Our target is a thioesterase from Phycisphaerae, with this sequence: MDKLCIKPIQDTIPLDGVPHNAPFQCAITVQEHQTSKEVNHINNIEYLRWVDKGSQLHCDACGWTRDTLLLNNVMWFVARHEIDYRAEATSKDTLLLTTWVDDIRRVKSWRTTQIHTLNTDATKKPRLICQCKTLWVLVDLETRRPTSVPTEMGTALQPLQQPRLVHP

Our starting minibinder is: GPKVRSNSSNEELVDYALGIFEELKKDEDDDDGAVTYNIIFQYYLNGKDYEVEIEVSQDEDGDIEIDAPDEEEIEKYYS

The predicted pose of the binder on its target:
Amino acid sequence: MDKLCIKPIQDTIPLDGVPHNAPFQCAITVQEHQTSKEVNHINNIEYLRWVDKGSQLHCDACGWTRDTLLLNNVMWFVARHEIDYRAEATSKDTLLLTTWVDDIRRVKSWRTTQIHTLNTDATKKPRLICQCKTLWVLVDLETRRPTSVPTEMGTALQPLQQPRLVHP
Amino acid sequence: GPKVRSNSSNEELVDYALGIFEELKKDEDDDDGAVTYNIIFQYYLNGKDYEVEIEVSQDEDGDIEIDAPDEEEIEKYYS
Repeated sequence: MDKLCIKPIQDTIPLDGVPHNAPFQCAITVQEHQTSKEVNHINNIEYLRWVDKGSQLHCDACGWTRDTLLLNNVMWFVARHEIDYRAEATSKDTLLLTTWVDDIRRVKSWRTTQIHTLNTDATKKPRLICQCKTLWVLVDLETRRPTSVPTEMGTALQPLQQPRLVHP
Repeated sequence: GPKVRSNSSNEELVDYALGIFEELKKDEDDDDGAVTYNIIFQYYLNGKDYEVEIEVSQDEDGDIEIDAPDEEEIEKYYS
């Protein structure tokens, strides 16, 4: 089973069209099995896999790892993806994933993820090939019901919009 | 309430799916139409992480159908 080859990067690459001042970024190395054999295009399902893993890596970097979530008896579920495939890419492309949380409302969080190809000429701008908006729901594992995002978690995720206070 | 049907013996995933569906329904302006949500969870089973998809749909009569894998399907399909 081939692995997703996606890793956080430390040196932020500036991008047009990213409203967040400190988005989380990962480098993606496309694997052969992730492309169609006929035309060497990245299979569309792989974008969602990268989106999901990028979100996980962002939460890890903020201190809200899977282990920490389990200690707090919660877990994130994806309830919706809204994905635009804007351009094709191949296994020869180097990909950059950029992700940030747009807002947090009680039990829900909207996240935007963009995937760009990087130009081999570093003086040229990255090209947007995929944009995804993902609705996450925080679930209490004991009750199995959606639960409010704790203030500490909401702050750590640095949402673009200020988290709203929990109310009934 | 509406009838709920599931093709899965995985009570845990079914419960998660229903809870999320009910929360998302609170935000709908029109709850008379058919609606489908696909819920994705990184599911930890027997020491491994799996990416599982749960489909929750509601028809125009309000009946809910849940399509979720059981544990055998998760290990077989995703390992």

Every structure and binding outcome here is a prediction from a modeled complex, not a measurement.

We begin with I20W/K26Y/F41V, which changes two residues in the binder's first helix and one in its second strand. The starting design has no reliable placement on the target, so I can't say what they touch. I'd call this mutant a predicted loser. It has no convincing placement either, leaving no contacts to explain the result, and the start remains the current lead.

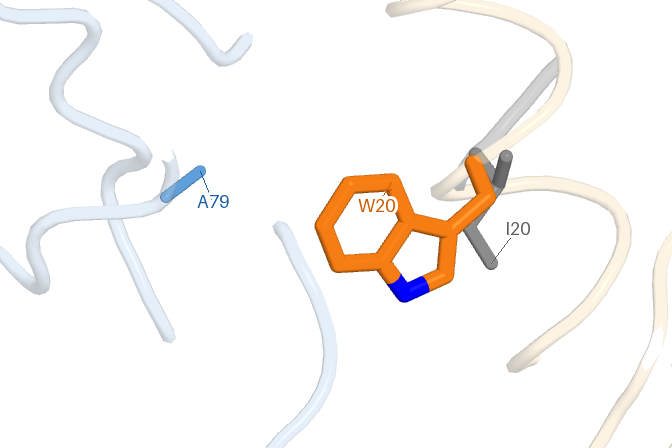
Here is I20W near target A79, with the old side chain in gray, the new one in orange and the target in blue. The close-ups each come from a single predicted structure, whose polar contacts are dashed; the description keeps to bonds found in a majority of the models.

Next is Y16I, in the same helix, again with no known contacts to start from. Following this mutation, the complex is predicted to be more stable. The binder now settles into place, with its I16 against target F77, V139 and R144. A compact, branched hydrophobe probably fits this largely greasy patch better than a long, hydroxyl-tipped ring. We keep it.

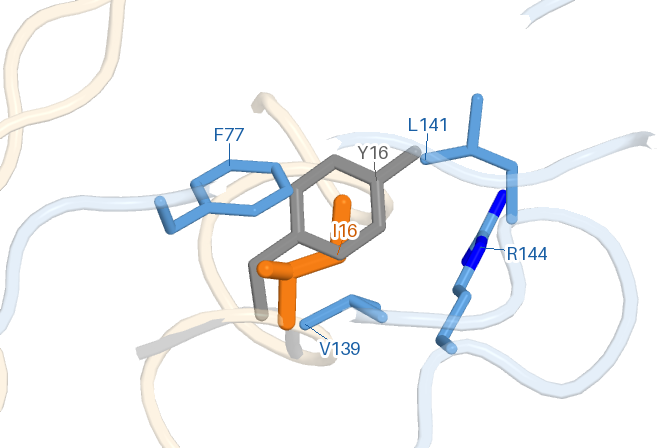
Y16I is shown with target F77, V139, L141 and R144.

Now take F41Y/Y44E, in the second strand, where binder F41 rests on target F77 and binder Y44 on target R66. The modeled interface is far better than the current lead's, so both mutations stay. The binder shifts, and its Y41 lies against target M75, F77 and R66, hydrogen bonding to that arginine. Binder E44 and D49 form salt bridges with target K53, while binder I39 meets target F77 and binder Q42 meets target D52. Plausibly the hydroxyl and the acid both suit this basic edge of the hydrophobic patch, but we can't divide the credit.

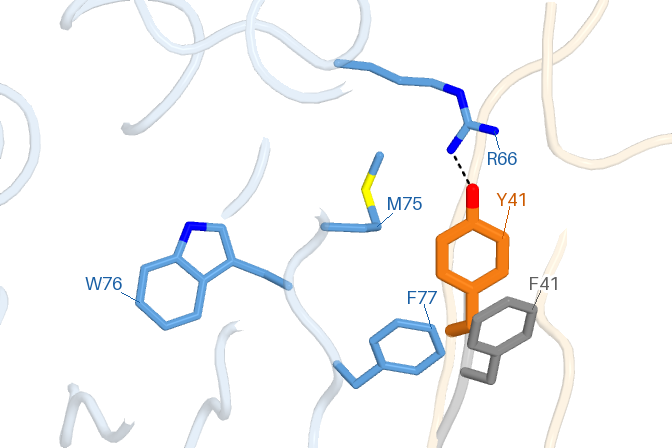
F41Y is shown with target R66, M75, W76 and F77.

In I39R/D49Q, we replace the isoleucine on target F77 and the third-strand aspartate paired with target K53. In silico, affinity declines relative to the current lead. The binder moves, putting its R39 against target V78 and A79 and its Q49 against target R66. Binder L24 picks up target L135, but binder I40 loses its backbone hydrogen bond to target V78, and binder Y41 its bond to target R66. My reading is that the strand has slipped from a favorable alignment.

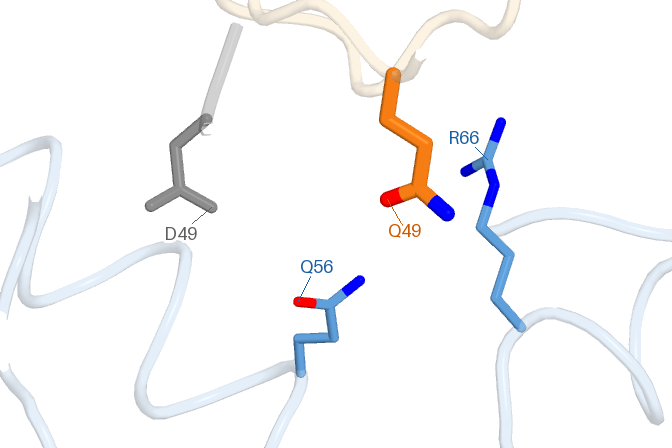
D49Q appears beside target Q56 and R66.

What about I20A/E22D/I40F? In the binder's helix, I20 covers target F77, V137 and V139, and E22 pairs with target R145. Binder I40 lies backbone to backbone with target V78. This mutant looks like a far worse binder in the prediction, and it no longer has a dependable placement. Alanine may leave a hollow, aspartate may fall short, or phenylalanine may crowd the strand pairing.

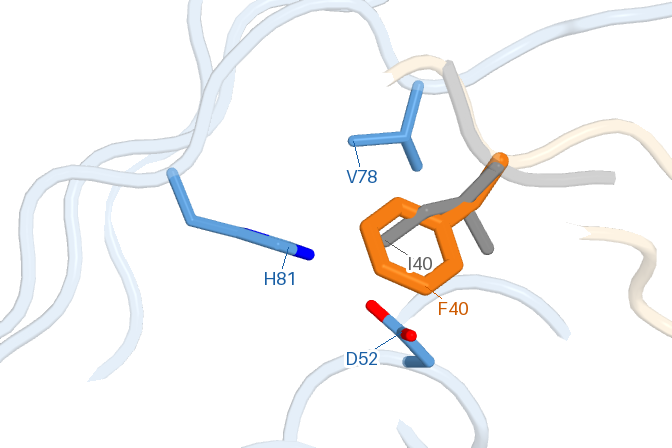
I40F is overlaid on the current lead's pose, near target D52, V78 and H81.

G19L/D49N changes a helix glycine that just grazes target R145 and P146, along with the aspartate bridging to target K53. In summary, it's a large predicted setback. The binder finds no clear position. I suspect leucine needs room that the helix doesn't have here, although removing the negative charge could matter too.

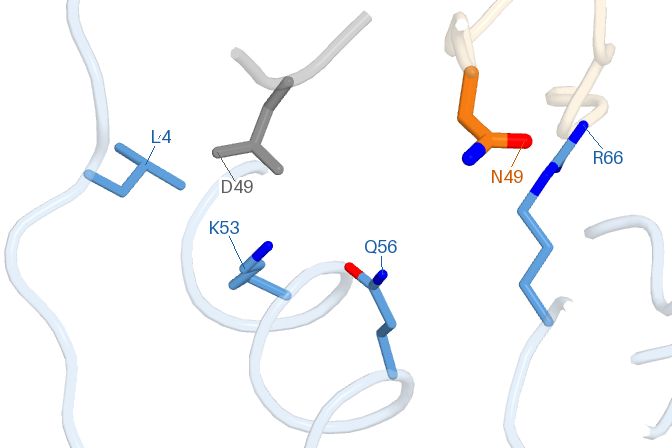
D49N is overlaid on the current lead's pose, with target L4, K53, Q56 and R66.

Let's turn to L45E/K76E/Y77R. Binder L45, in the second strand, and K76, in a loop near the chain's end, make no lasting target contact, while the neighboring Y77 has a backbone hydrogen bond with target R66. I'd call this one a predicted winner, and it becomes the current lead. Yet none of the new residues holds on to the target, so the contacts don't explain the gain.

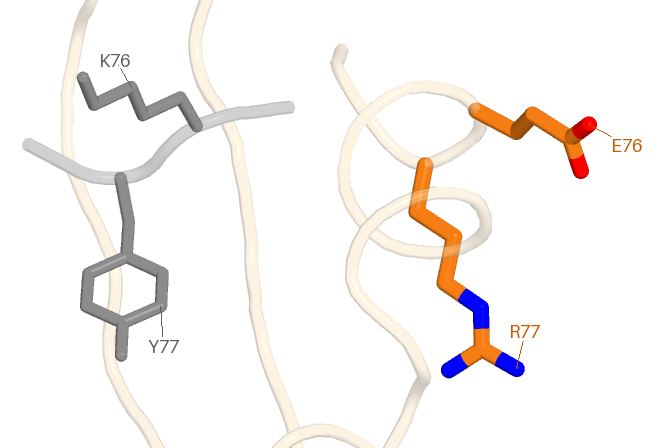
Y77R and K76E are shown, with no target residue close enough to draw.

With Y41I/E44D we return to the binder's second strand. Its Y41 sits on target M75 and F77 and hydrogen bonds to target R66, and its E44 pairs with target K53. Following these mutations, the modeled complex is far less stable. Binder I41 retains only target F77, binder D44 merely brushes target R66, and binder Q42 leaves target D52. Reach seems to matter: the hydrophobic character and the charge survive, but the shorter side chains miss the old polar partners.

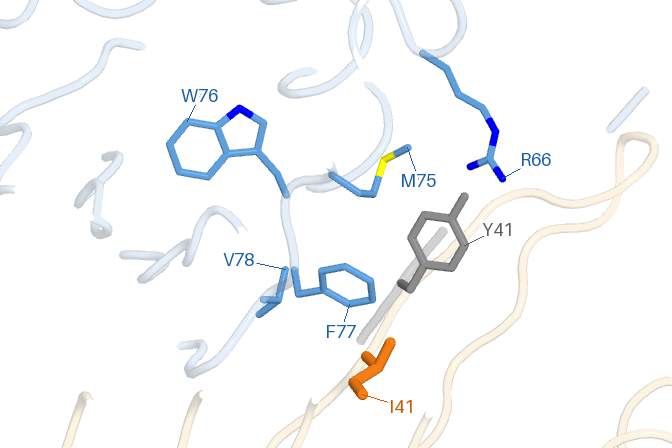
Y41I is shown among target R66, M75, W76, F77 and V78.

Now consider D49E alone. In the current lead, this aspartate only skims target K53. The predicted interface is about as good as before, so we don't adopt the mutation. The glutamate makes glancing contact with target R49, and trading one marginal contact for another probably changes little.

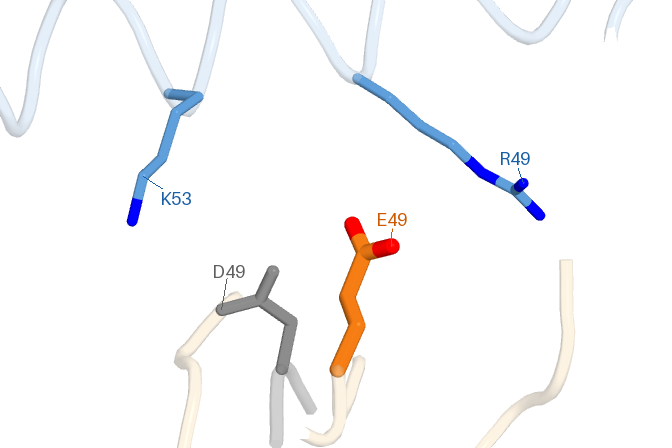
D49E appears with target R49 and K53.

Y41A/S79N replaces the tyrosine that engages target R66, M75 and F77, plus the binder's terminal serine, which grazes target D2. In silico, affinity falls below that of the current lead. Binder A41 keeps only target F77, and binder N79 has no regular partner. Binder Y43 also comes off target R66, and binder E44 loses its salt bridge to target K53. Removing the tyrosine likely loosens this stretch of strand, though that mutation isn't tested alone.

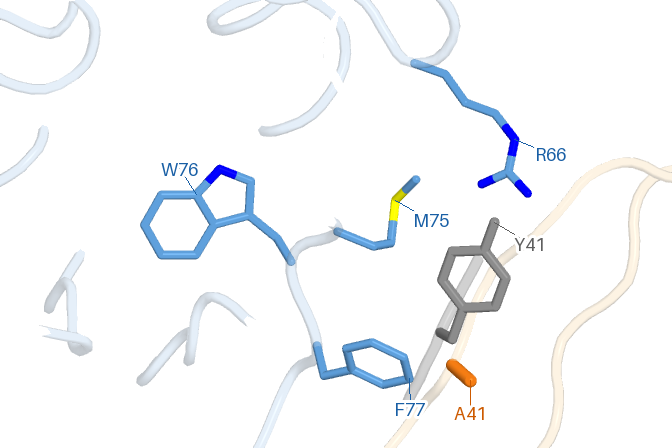
Y41A is shown with target R66, M75, W76 and F77.

Next comes E23P/Y37N/D49N. Binder E23, in the helix, forms a salt bridge with target R106 and leans on target V107 and P146. Binder Y37 and D49 lightly touch target A79 and K53, respectively. The mutant looks like a much poorer binder in the model, with no trustworthy placement. Proline is a natural suspect, since it removes the charge and tends to break helices, but the other mutations may contribute.

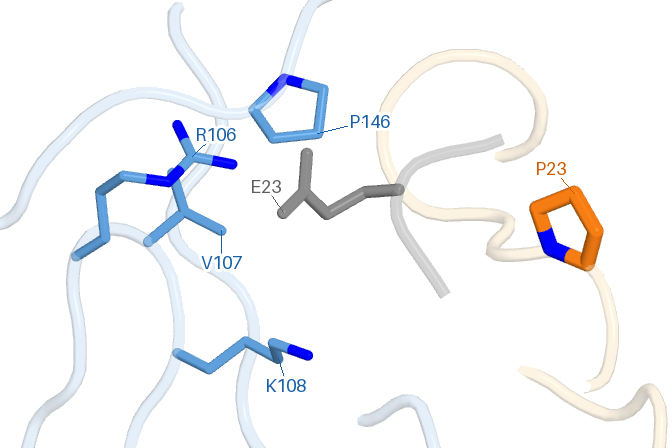
E23P is overlaid on the current lead's pose, by target R106, V107, K108 and P146.

G19D/E44L takes the glycine skirting target R145 and P146, and the glutamate paired with target K53. The short version is a major predicted setback. The model can't settle on where this binder goes. Leucine cannot form the salt bridge, and the binder's position 19 may be too tight even for an acid that could complement the nearby arginine.

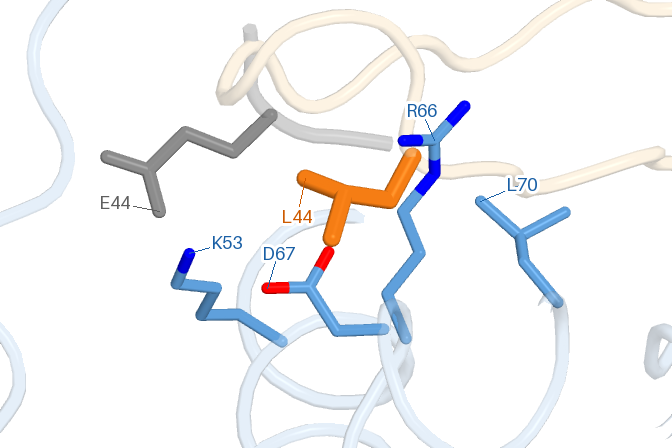
E44L is overlaid on the current lead's pose, with target K53, R66, D67 and L70.

In E23R/D27T/I39V, the two helix acids start out paired with target R106 and K108, and the isoleucine rests on target F77. I'd call this a predicted loser by a wide margin. No well-defined complex emerges. The likely trouble is a positive charge and a neutral residue facing a basic patch, perhaps compounded by valine covering less of the target's ring.

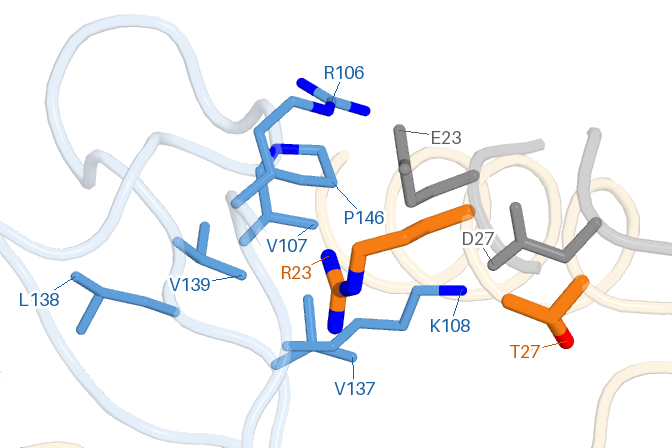
E23R and D27T are overlaid on the current lead's pose, near target R106, V107, K108 and P146.

Now we have E11K/D49E. Binder E11, early in the helix, is in faint contact with target R144, as binder D49 is with target K53. Following these mutations, the complex is expected to be more stable, and we carry both forward. Binder K11 still only grazes target R144, and binder E49 grazes target L4, but binder Q42 gains a hydrogen bond to the backbone of target R49. Since D49E alone is neutral, E11K seems to matter, by itself or in combination, perhaps through a subtle repositioning.

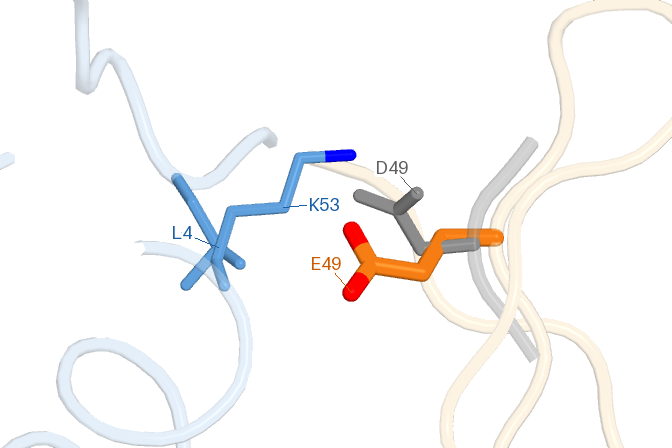
D49E is shown with target L4 and K53.

Consider E12K/I74L/Y78F. Binder E12, in the helix, lies against target R144. In the binder's terminal loop, I74 has no persistent partner and Y78 rests on target K3. The predicted interface is worse than the current lead's. Binder K12 touches target L141 and R144, and binder F78 moves to target F77 and L141. Binder I40 gains packing against target V78, but binder Q42 trades its hydrogen bonds with target R49 and Q56 for one with target R66, which binder Y43 leaves. Binder E51 also approaches target D52. Like charges there, and between the new lysine and target R144, may outweigh the added packing.

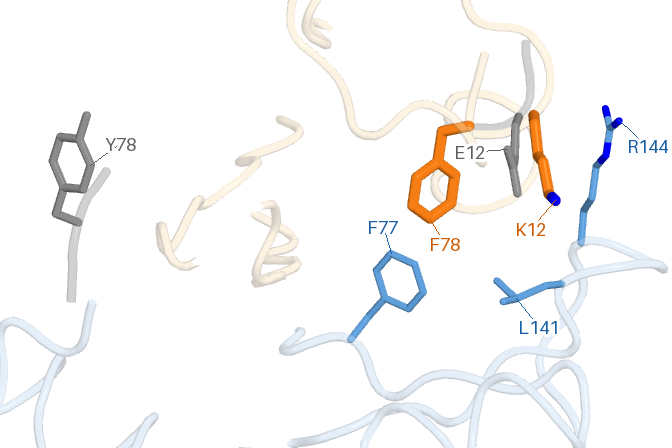
Y78F and E12K appear with target F77, L141 and R144.

R77Q changes a loop arginine that now lies against target R49, positive beside positive. In silico, affinity is on par with the current lead, which we retain. The glutamine just brushes target M1. Relief from repulsion may be offset by lost packing, or this loop position may simply contribute little.

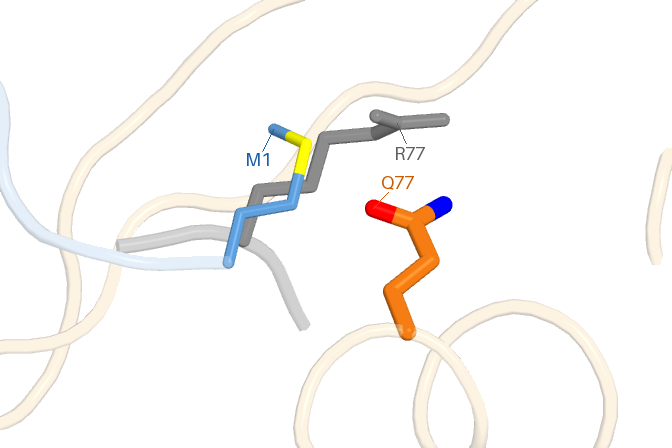
R77Q is shown near target M1.

That leaves E11K/Y16I/F41Y/Y44E/L45E/D49E/K76E/Y77R as the best design overall. It has a confidently modeled interface and is predicted to bind far better than the start.

Its sequence is: GPKVRSNSSNKELVDIALGIFEELKKDEDDDDGAVTYNIIYQYEENGKEYEVEIEVSQDEDGDIEIDAPDEEEIEERYS

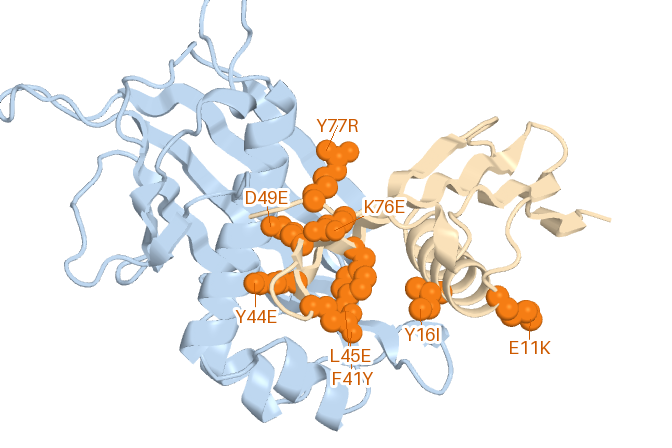
The whole complex shows the target in pale blue and the binder in pale orange, with side chains that differ from the start as orange spheres.

So what does this target want? The predictions favor aliphatic side chains around target F77, supplied by binder I16, I20 and I39, with the helix also covering target V137 and V139. Of these, I16 has the support of an isolated mutation. Along the binder's second strand, they favor I40 pairing its backbone with target V78, a tyrosine at 41 that both packs and hydrogen bonds to target R66, a hydrogen-bonding glutamine at 42, and a glutamate at 44 reaching target K53.

Around that center, the models favor acids facing the target's bases: binder D15 with target R144, E22 with target R145, E23 with target R106, D27 with target K108, and E51 with target R49.

The cautions are less certain, because they come from combined mutations. On the binder, the predictions argue against enlarging G19, shrinking I20 or Y41, putting a charge at 39, placing proline in the helix, and shortening, neutralizing or reversing the acids that form salt bridges.